The target is a WGR domain-containing protein from Hyphomicrobiales.

Target sequence: MKIIAIRPAYAGAGKPLLAHFDVELHGSLRLYGLALRKTPDGRLRIIAPNANGKHAATFAPELADEITKAARVALSEGHPAYART

Starting nanobody, numbered sequentially along the chain: QVQLVESGGGLVQPGGSLRLSCAASGFTSDIYVMAWFRQAPGKEREGVSWLNLILDETTYVDSVKDRFTISRHNANNTVYLQMNMLKPEDTAIYYCAAASLNNRIRPRGRIDYWGQGTQVTVSS

Predicted starting complex, target first:
């Protein structure tokens, strides 16, 4: 799967909304406008796109975890750790 | 573009403390990481601490872990480095650094902006 775009929310420290993002699944399905949120215990959750006040999709737990991990990597990928300058 | 201005450097005795500040101004909306680097005389510049502004996560090089703390102001683009239990080997020019998330031409994690540096000297 591939993160197509990610748009940080910049809501401030401690605010749960981190970003909105778009994802491509299996090279053939694109979902737009997912939200990435931080729960009070520090875990990350995704929220499906909103369509007329309803969630446009639901995700099996394994797929939700995969999408969540991909979004986290997109926000932390290339973090200027010790191997990059 | 983006400008980074460091302050808070100076001369301090071993075991002392200093707090560095870095104010970011300009087009800061795409900045997702702010960091501190340092360069001692005759050595290469090395990373010290990183703050991911989106995930609110911190990273430290092992040599400063438990002595240095990176943090940010809640309302603005100011980042701090609290340096405690300072040692002579911490003597260096300290640079504020920032990375942009939307710089698709360059690899992510690459530093895009550098401050001018502030001197920290730890000596008796």

All structures described here, and all gains, losses and neutral effects, were computed rather than measured.

## Trial 1: Val33Trp

The first mutation modeled was Val33Trp, in CDR1, and it appeared to leave binding unaffected. Valine had only grazed the target's His79 and Pro80, whereas the larger tryptophan lay against both and reached Ser76. The binder also shifted its pose, which may have offset the added contact. The starting design remained the template, the best design so far.

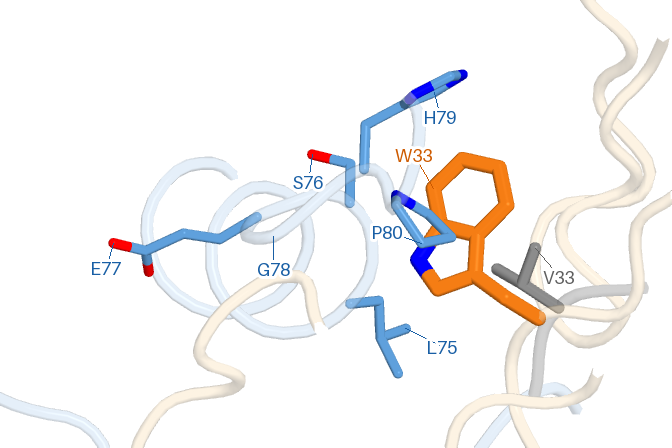
Val33Trp beside target residues Leu75 to Pro80, with the old side chain gray, the new one orange and the target's residues blue. These views use one predicted model apiece and draw its polar contacts as dashes; the text counts only contacts that most of the models share.

## Trial 2: Leu101Ile

With Leu101Ile, in CDR3, the binder ranked alongside the template in predicted binding. Leucine had rested on the target's Pro8, while isoleucine met Ile6 and Leu75 instead. The binder's Phe27 also picked up target Tyr10. One set of hydrophobic contacts apparently replaced another of similar worth, and the mutation was not kept.

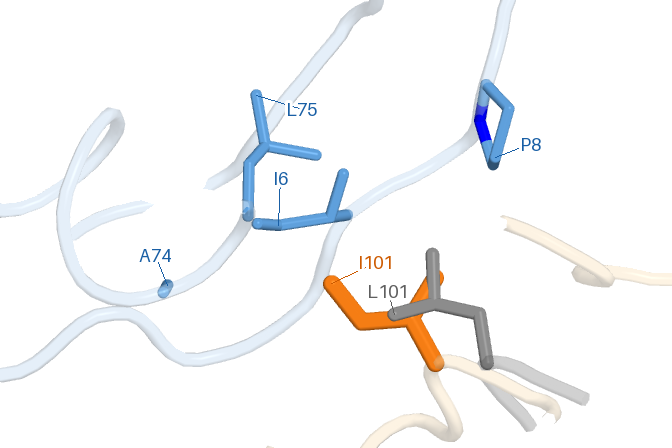
Leu101Ile with target residues Ile6, Pro8, Ala74 and Leu75.

## Trial 3: Leu55Asp

With Leu55Asp, in CDR2, the predicted association deteriorated sharply. Leucine had packed against Arg72 and Leu75 of a target helix, while its backbone hydrogen-bonded to target Lys38. The variant could not be placed reliably, so its contacts were unknown. Although the target offered positive charges nearby, a carboxylate was probably a poor substitute for nonpolar packing.

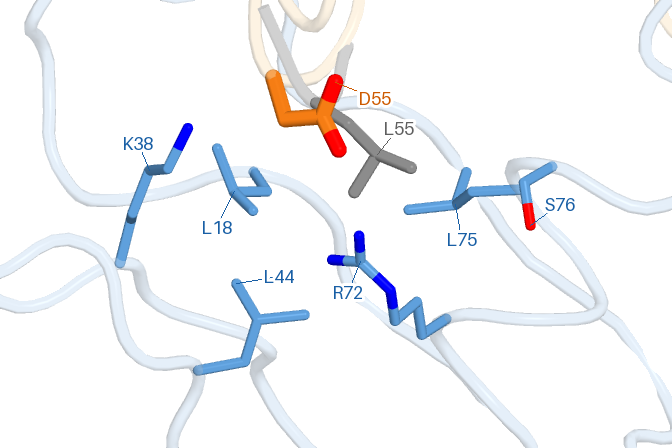
Leu55Asp laid onto the template's pose, near target Lys38, Arg72 and Leu75.

## Trial 4: Trp50Tyr/Asn52Thr/Arg108His

This trial modeled Trp50Tyr/Asn52Thr/Arg108His, which appeared to impair binding severely. In CDR2, Trp50 had covered the target loop from His79 to Tyr82 and hydrogen-bonded to the Pro80 backbone, while Asn52 had bonded to the backbone of target Leu75. Arg108, in CDR3, had made only glancing contact. No dependable pose emerged. Shortening the two CDR2 side chains was a plausible cause, but neither change was tested alone.

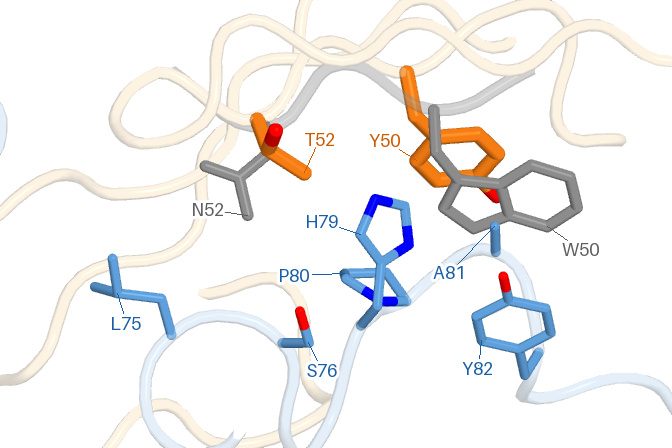
Trp50Tyr/Asn52Thr with target Leu75, Ser76 and His79 to Tyr82.

## Trial 5: Tyr32Arg/Ile54Thr/Leu55Phe

With Tyr32Arg/Ile54Thr/Leu55Phe, the design was predicted to rank far below the template as a binder. All three original residues had touched target Leu75, and Ile54 had also reached the target's Pro8, Tyr10 and Leu18. The new pose was too uncertain to interpret. Bringing charge, polarity and bulk to this hydrophobic patch at once may have disrupted its packing.

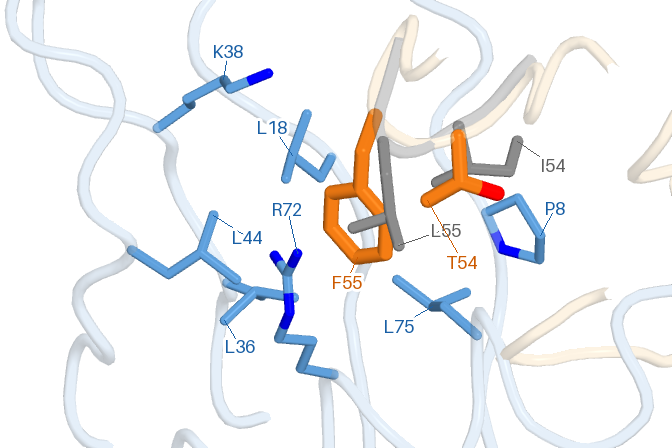
Ile54Thr/Leu55Phe laid onto the template's pose, with target Pro8, Leu18, Arg72 and Leu75.

## Trial 6: Tyr32Phe/Asp56Gly/Leu101Pro

With Tyr32Phe/Asp56Gly/Leu101Pro, one mutation in each CDR, the computed association weakened greatly. The original residues had met the target's Leu75, Lys38 (marginally) and Pro8, respectively, and the variant found no convincing placement. Glycine loosens a backbone and proline restricts it, so the loops may have changed shape, though the loss could not be assigned to one mutation.

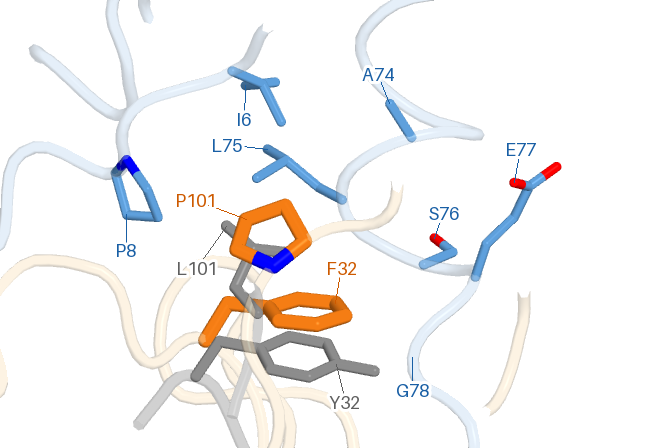
Tyr32Phe/Leu101Pro with target Ile6, Pro8 and Ala74 to Gly78.

## Trial 7: Val33Trp/Asp56Glu/Ala99Val

Val33Trp/Asp56Glu/Ala99Val was modeled next, still on the starting design, and it appeared to enhance binding. Trp33 spread over the target's Ser76, Gly78, His79 and Pro80 and hydrogen-bonded to the Glu77 backbone. Glu56, a methylene longer than aspartate, formed a hydrogen bond to the backbone of target Gly14. In CDR3, Val99 met target Pro80, where alanine had made no lasting contact. The binder's Tyr32 also gained a bond to the target's Glu77 backbone.

Because Val33Trp alone had been neutral, the gain seemed to need at least one of its companions. This variant became the template.

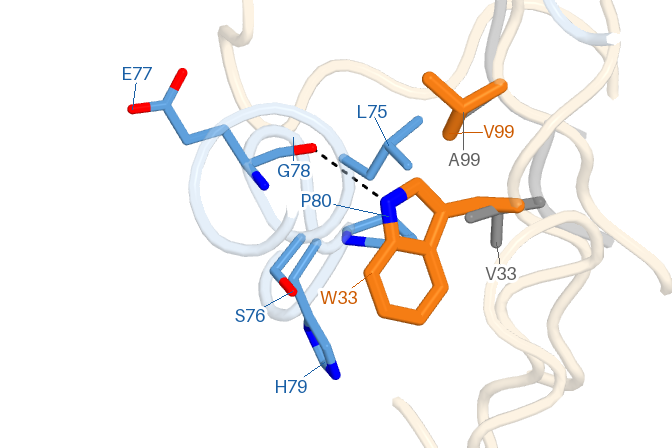
Val33Trp/Ala99Val with target residues Leu75 to Pro80.

## Trial 8: Ile54Thr

With Ile54Thr, in CDR2, the binder fell far below the template in predicted binding. Threonine touched the same target residues as isoleucine: Pro8, Leu18 and Leu75. A hydroxyl among these nonpolar side chains probably gave up water without finding a new partner. The binder's Leu55 also lost its backbone bond to target Lys38, and new CDR3 contacts near the target's N-terminus did not compensate.

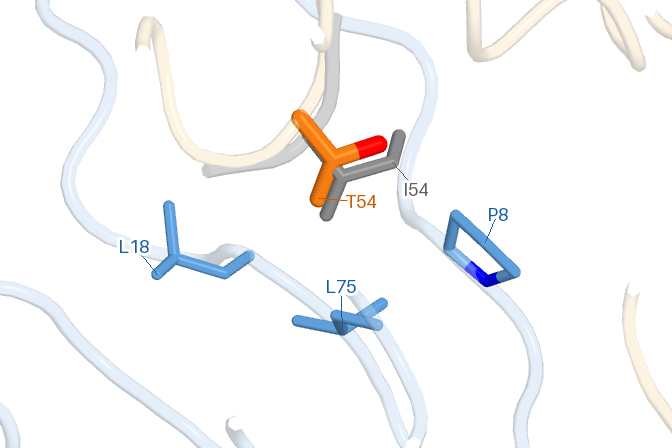
Ile54Thr with target Pro8, Leu18 and Leu75.

## Trial 9: Trp33Ser/Ile105Met/Gly109Phe

With Trp33Ser/Ile105Met/Gly109Phe, the modeled association deteriorated badly. Trp33 had lain across the target from Ser76 to Pro80, whereas the two CDR3 residues had made little or no contact. No trustworthy pose was obtained. Serine could hardly replace the indole's broad surface, but a phenylalanine in place of glycine might also have crowded the interface.

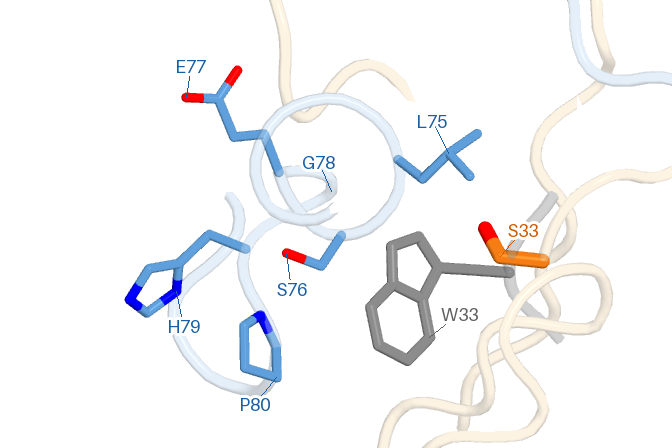
Trp33Ser with target residues Leu75 to Pro80.

## Trial 10: Tyr32Phe

Modeled on its own, Tyr32Phe in CDR1 appeared to impair binding. Tyrosine had leaned on the target's Leu75 and Glu77 and hydrogen-bonded to the Glu77 backbone. Phenylalanine, lacking the hydroxyl, only brushed these residues and Gly78. Bond and packing disappeared together, suggesting that the hydroxyl had held the ring in place.

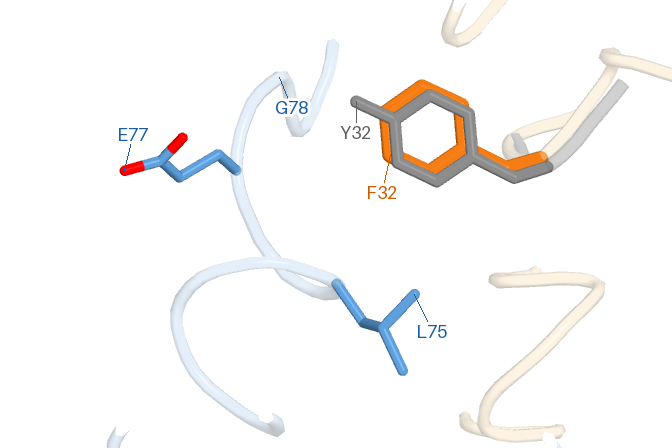
Tyr32Phe with target Leu75, Glu77 and Gly78.

## Trial 11: Ser29Pro

With Ser29Pro, in CDR1, the binder ranked above the template in predicted binding. Serine had made a backbone hydrogen bond to target Tyr10, which proline scarcely touched. Elsewhere, the binder's framework Asn74 gained a backbone-to-backbone bond with target Ala13. The local contacts did not explain the improvement, although proline may have stiffened the loop in a useful shape. The mutation was carried forward.

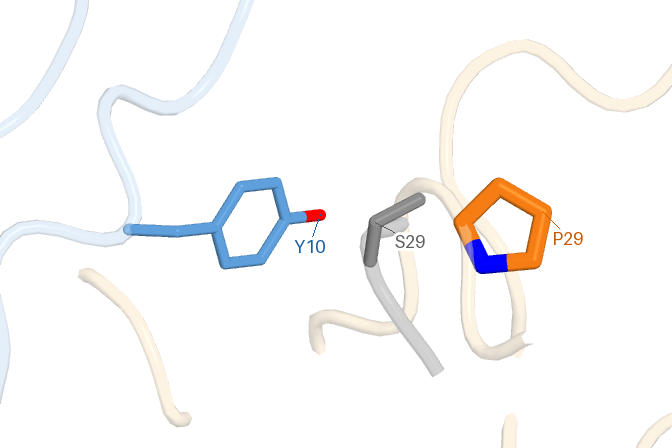
Ser29Pro beside target Tyr10.

## Trial 12: Pro29Ile

With Pro29Ile, the predicted association dropped steeply. Isoleucine made fuller contact with target Tyr10 than proline had, and the binder's Phe37 reached target Pro80. However, the binder's Ile31 and Leu55 lost their backbone bonds to target Tyr10 and Lys38, and its own Arg72 left target Ala13. Position 29 thus seemed to matter more for loop shape than for direct packing.

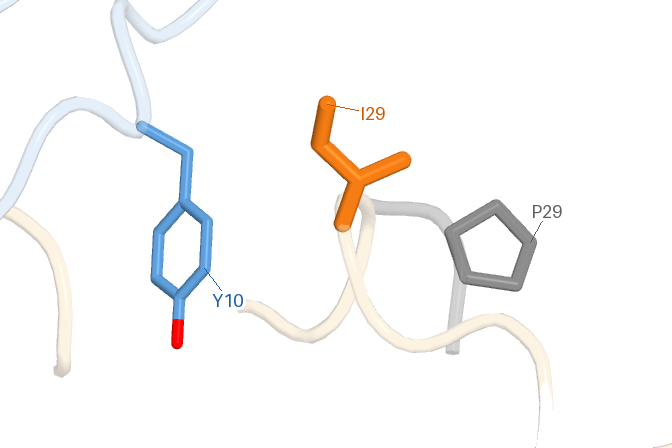
Pro29Ile beside target Tyr10, with the template laid onto the new pose.

## Trial 13: Ile31Phe/Trp33Tyr/Leu101Tyr

The model of Ile31Phe/Trp33Tyr/Leu101Tyr indicated greatly impaired binding. Phe31 lacked the backbone bond that isoleucine had made to target Tyr10, although Tyr101 now packed there and bonded to its backbone. Tyr33 stayed on the target's Gly78 to Pro80 but bonded to the backbone of Ser76 instead of Glu77. The binder's Tyr32 and Glu56 lost their bonds to target Glu77 and Gly14. Together, the new rings may have displaced a favorable hydrogen-bond network.

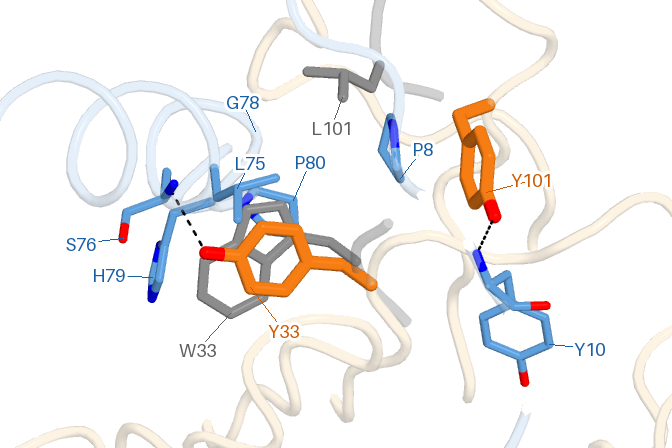
Trp33Tyr/Leu101Tyr with target Pro8, Tyr10, Ser76 and Gly78 to Pro80.

## Trial 14: Leu101Phe

With Leu101Phe, the design was predicted to outrank the template as a binder. Leucine had rested only on target Pro8, while phenylalanine spanned Ile6, Pro8 and Leu75. The ring thus covered what leucine and isoleucine had each covered in part in trial 2. This broader hydrophobic contact apparently outweighed several losses, including the backbone bonds from the binder's Ile31 and Asn74. The variant became the template.

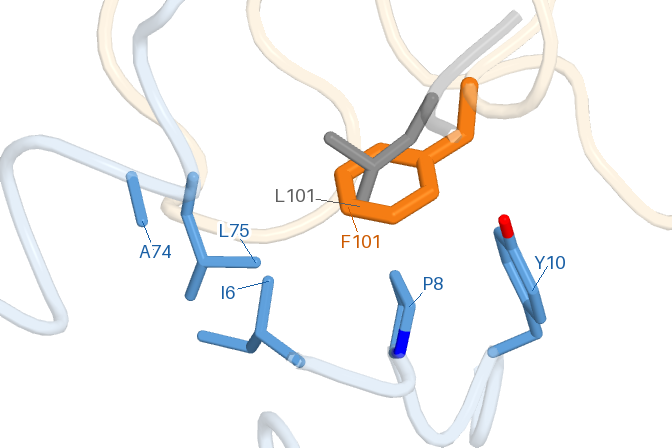
Leu101Phe with target Ile6, Pro8, Tyr10, Ala74 and Leu75.

## Trial 15: Tyr32Phe/Trp33Val/Gly109Glu

With Tyr32Phe/Trp33Val/Gly109Glu, the computed association seemed to deteriorate. Both CDR1 hydrogen bonds to the target's Glu77 backbone vanished, leaving Phe32 with faint contact and Val33 with none that persisted. The binder's Thr59 also lost its bond to target His79. Glu109 formed a salt bridge with target Arg84, but this apparently could not repay the losses.

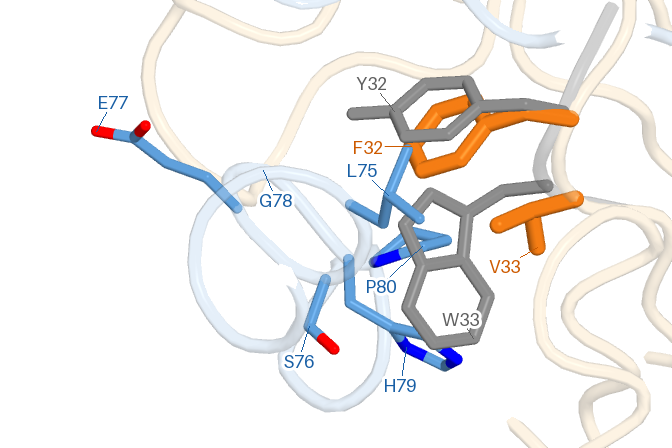
Tyr32Phe/Trp33Val with target residues Leu75 to Pro80.

## Trial 16: Leu55Phe

The mutation modeled here was Leu55Phe, and it appeared to weaken binding. Phenylalanine retained leucine's contacts with the target's Arg72, Leu75 and Ser76 and added Leu18, Leu36 and Leu44, but the backbone bond to Lys38 was gone. Its binder neighbors also suffered: Ile54 lost target Tyr10 and Leu18, and Glu56 lost its bond to target Gly14. The larger ring probably made room for itself at their expense.

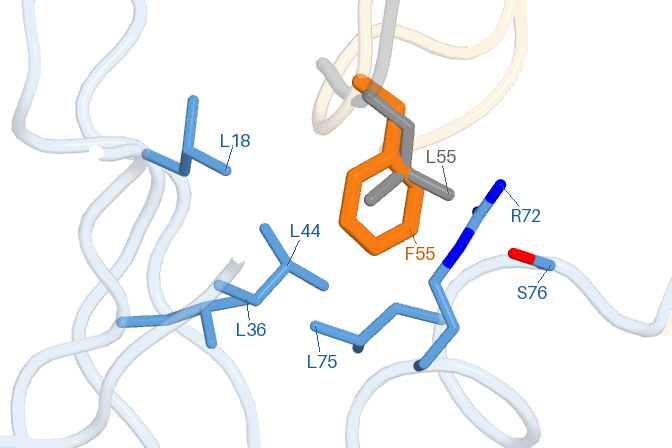
Leu55Phe with target Leu18, Leu36, Leu44, Arg72, Leu75 and Ser76.

## Trial 17: Trp33Val

With Trp33Val, a return to the starting residue, the binder ranked below the template in predicted binding. Valine still met the target's His79 and Pro80 but gave up Ser76, Gly78 and the bond to Glu77. The binder's Trp50 lost its bond to the target's Pro80 backbone, and new contacts with His79 and Ala81 did not make up the difference. Tryptophan, neutral in trial 1, therefore seemed to help once the other mutations were present.

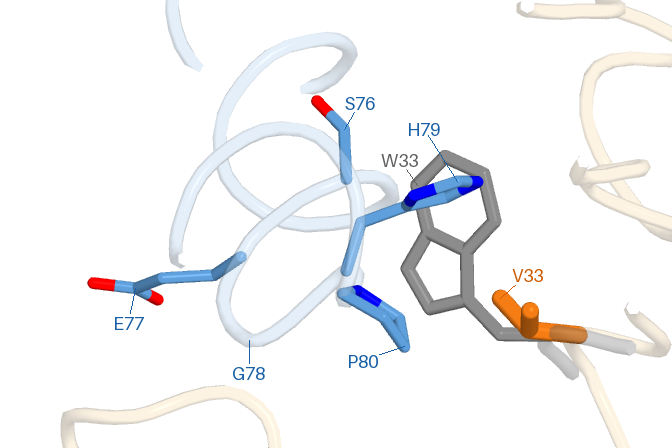
Trp33Val with target residues Ser76 to Pro80.

## The resulting design

The best design came from trial 14 and carried Ser29Pro/Val33Trp/Asp56Glu/Ala99Val/Leu101Phe. Its predicted binding ranked far above that of the starting nanobody, and its interface was modeled with confidence.

Final sequence: QVQLVESGGGLVQPGGSLRLSCAASGFTPDIYWMAWFRQAPGKEREGVSWLNLILEETTYVDSVKDRFTISRHNANNTVYLQMNMLKPEDTAIYYCAAVSFNNRIRPRGRIDYWGQGTQVTVSS

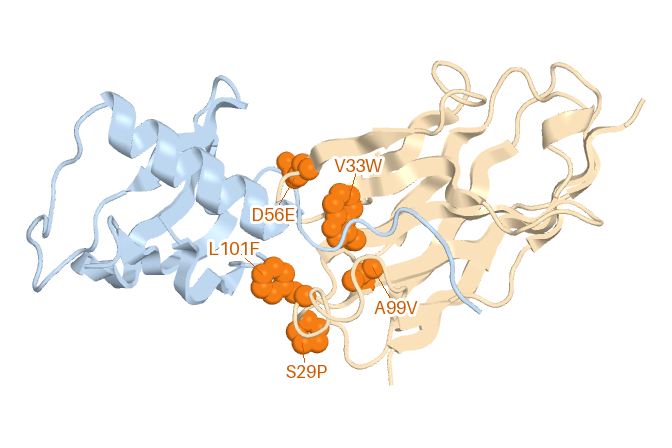
The whole final complex, with the target pale blue, the binder pale orange and the side chains that differ from the start as orange spheres.

## What the predictions favored

Along the target's stretch from Leu75 to Ala81, the predictions favored aromatic side chains that could also hydrogen-bond to backbone: the binder's Tyr32, Trp33 and Trp50. Its Asn52, Thr59 and Val99 supported them, although these three and Trp50 were never changed individually.

On the hydrophobic surface around the target's Ile6, Pro8, Leu18 and Leu75, they favored nonpolar binder residues of the appropriate size: isoleucine at 54, leucine at 55 and phenylalanine at 101. Proline was preferred at binder position 29, probably for loop shape. The binder's Glu56 bonded to target Gly14 and its Glu57 paired with target Arg72, though their separate worth was untested.

The changes to avoid in the binder were polarity at 54, negative charge or an aromatic ring at 55, isoleucine at 29, loss of the Tyr32 hydroxyl and a small residue at 33. Added contacts often failed to improve predicted binding when they came at the cost of established hydrogen bonds and neighboring packing.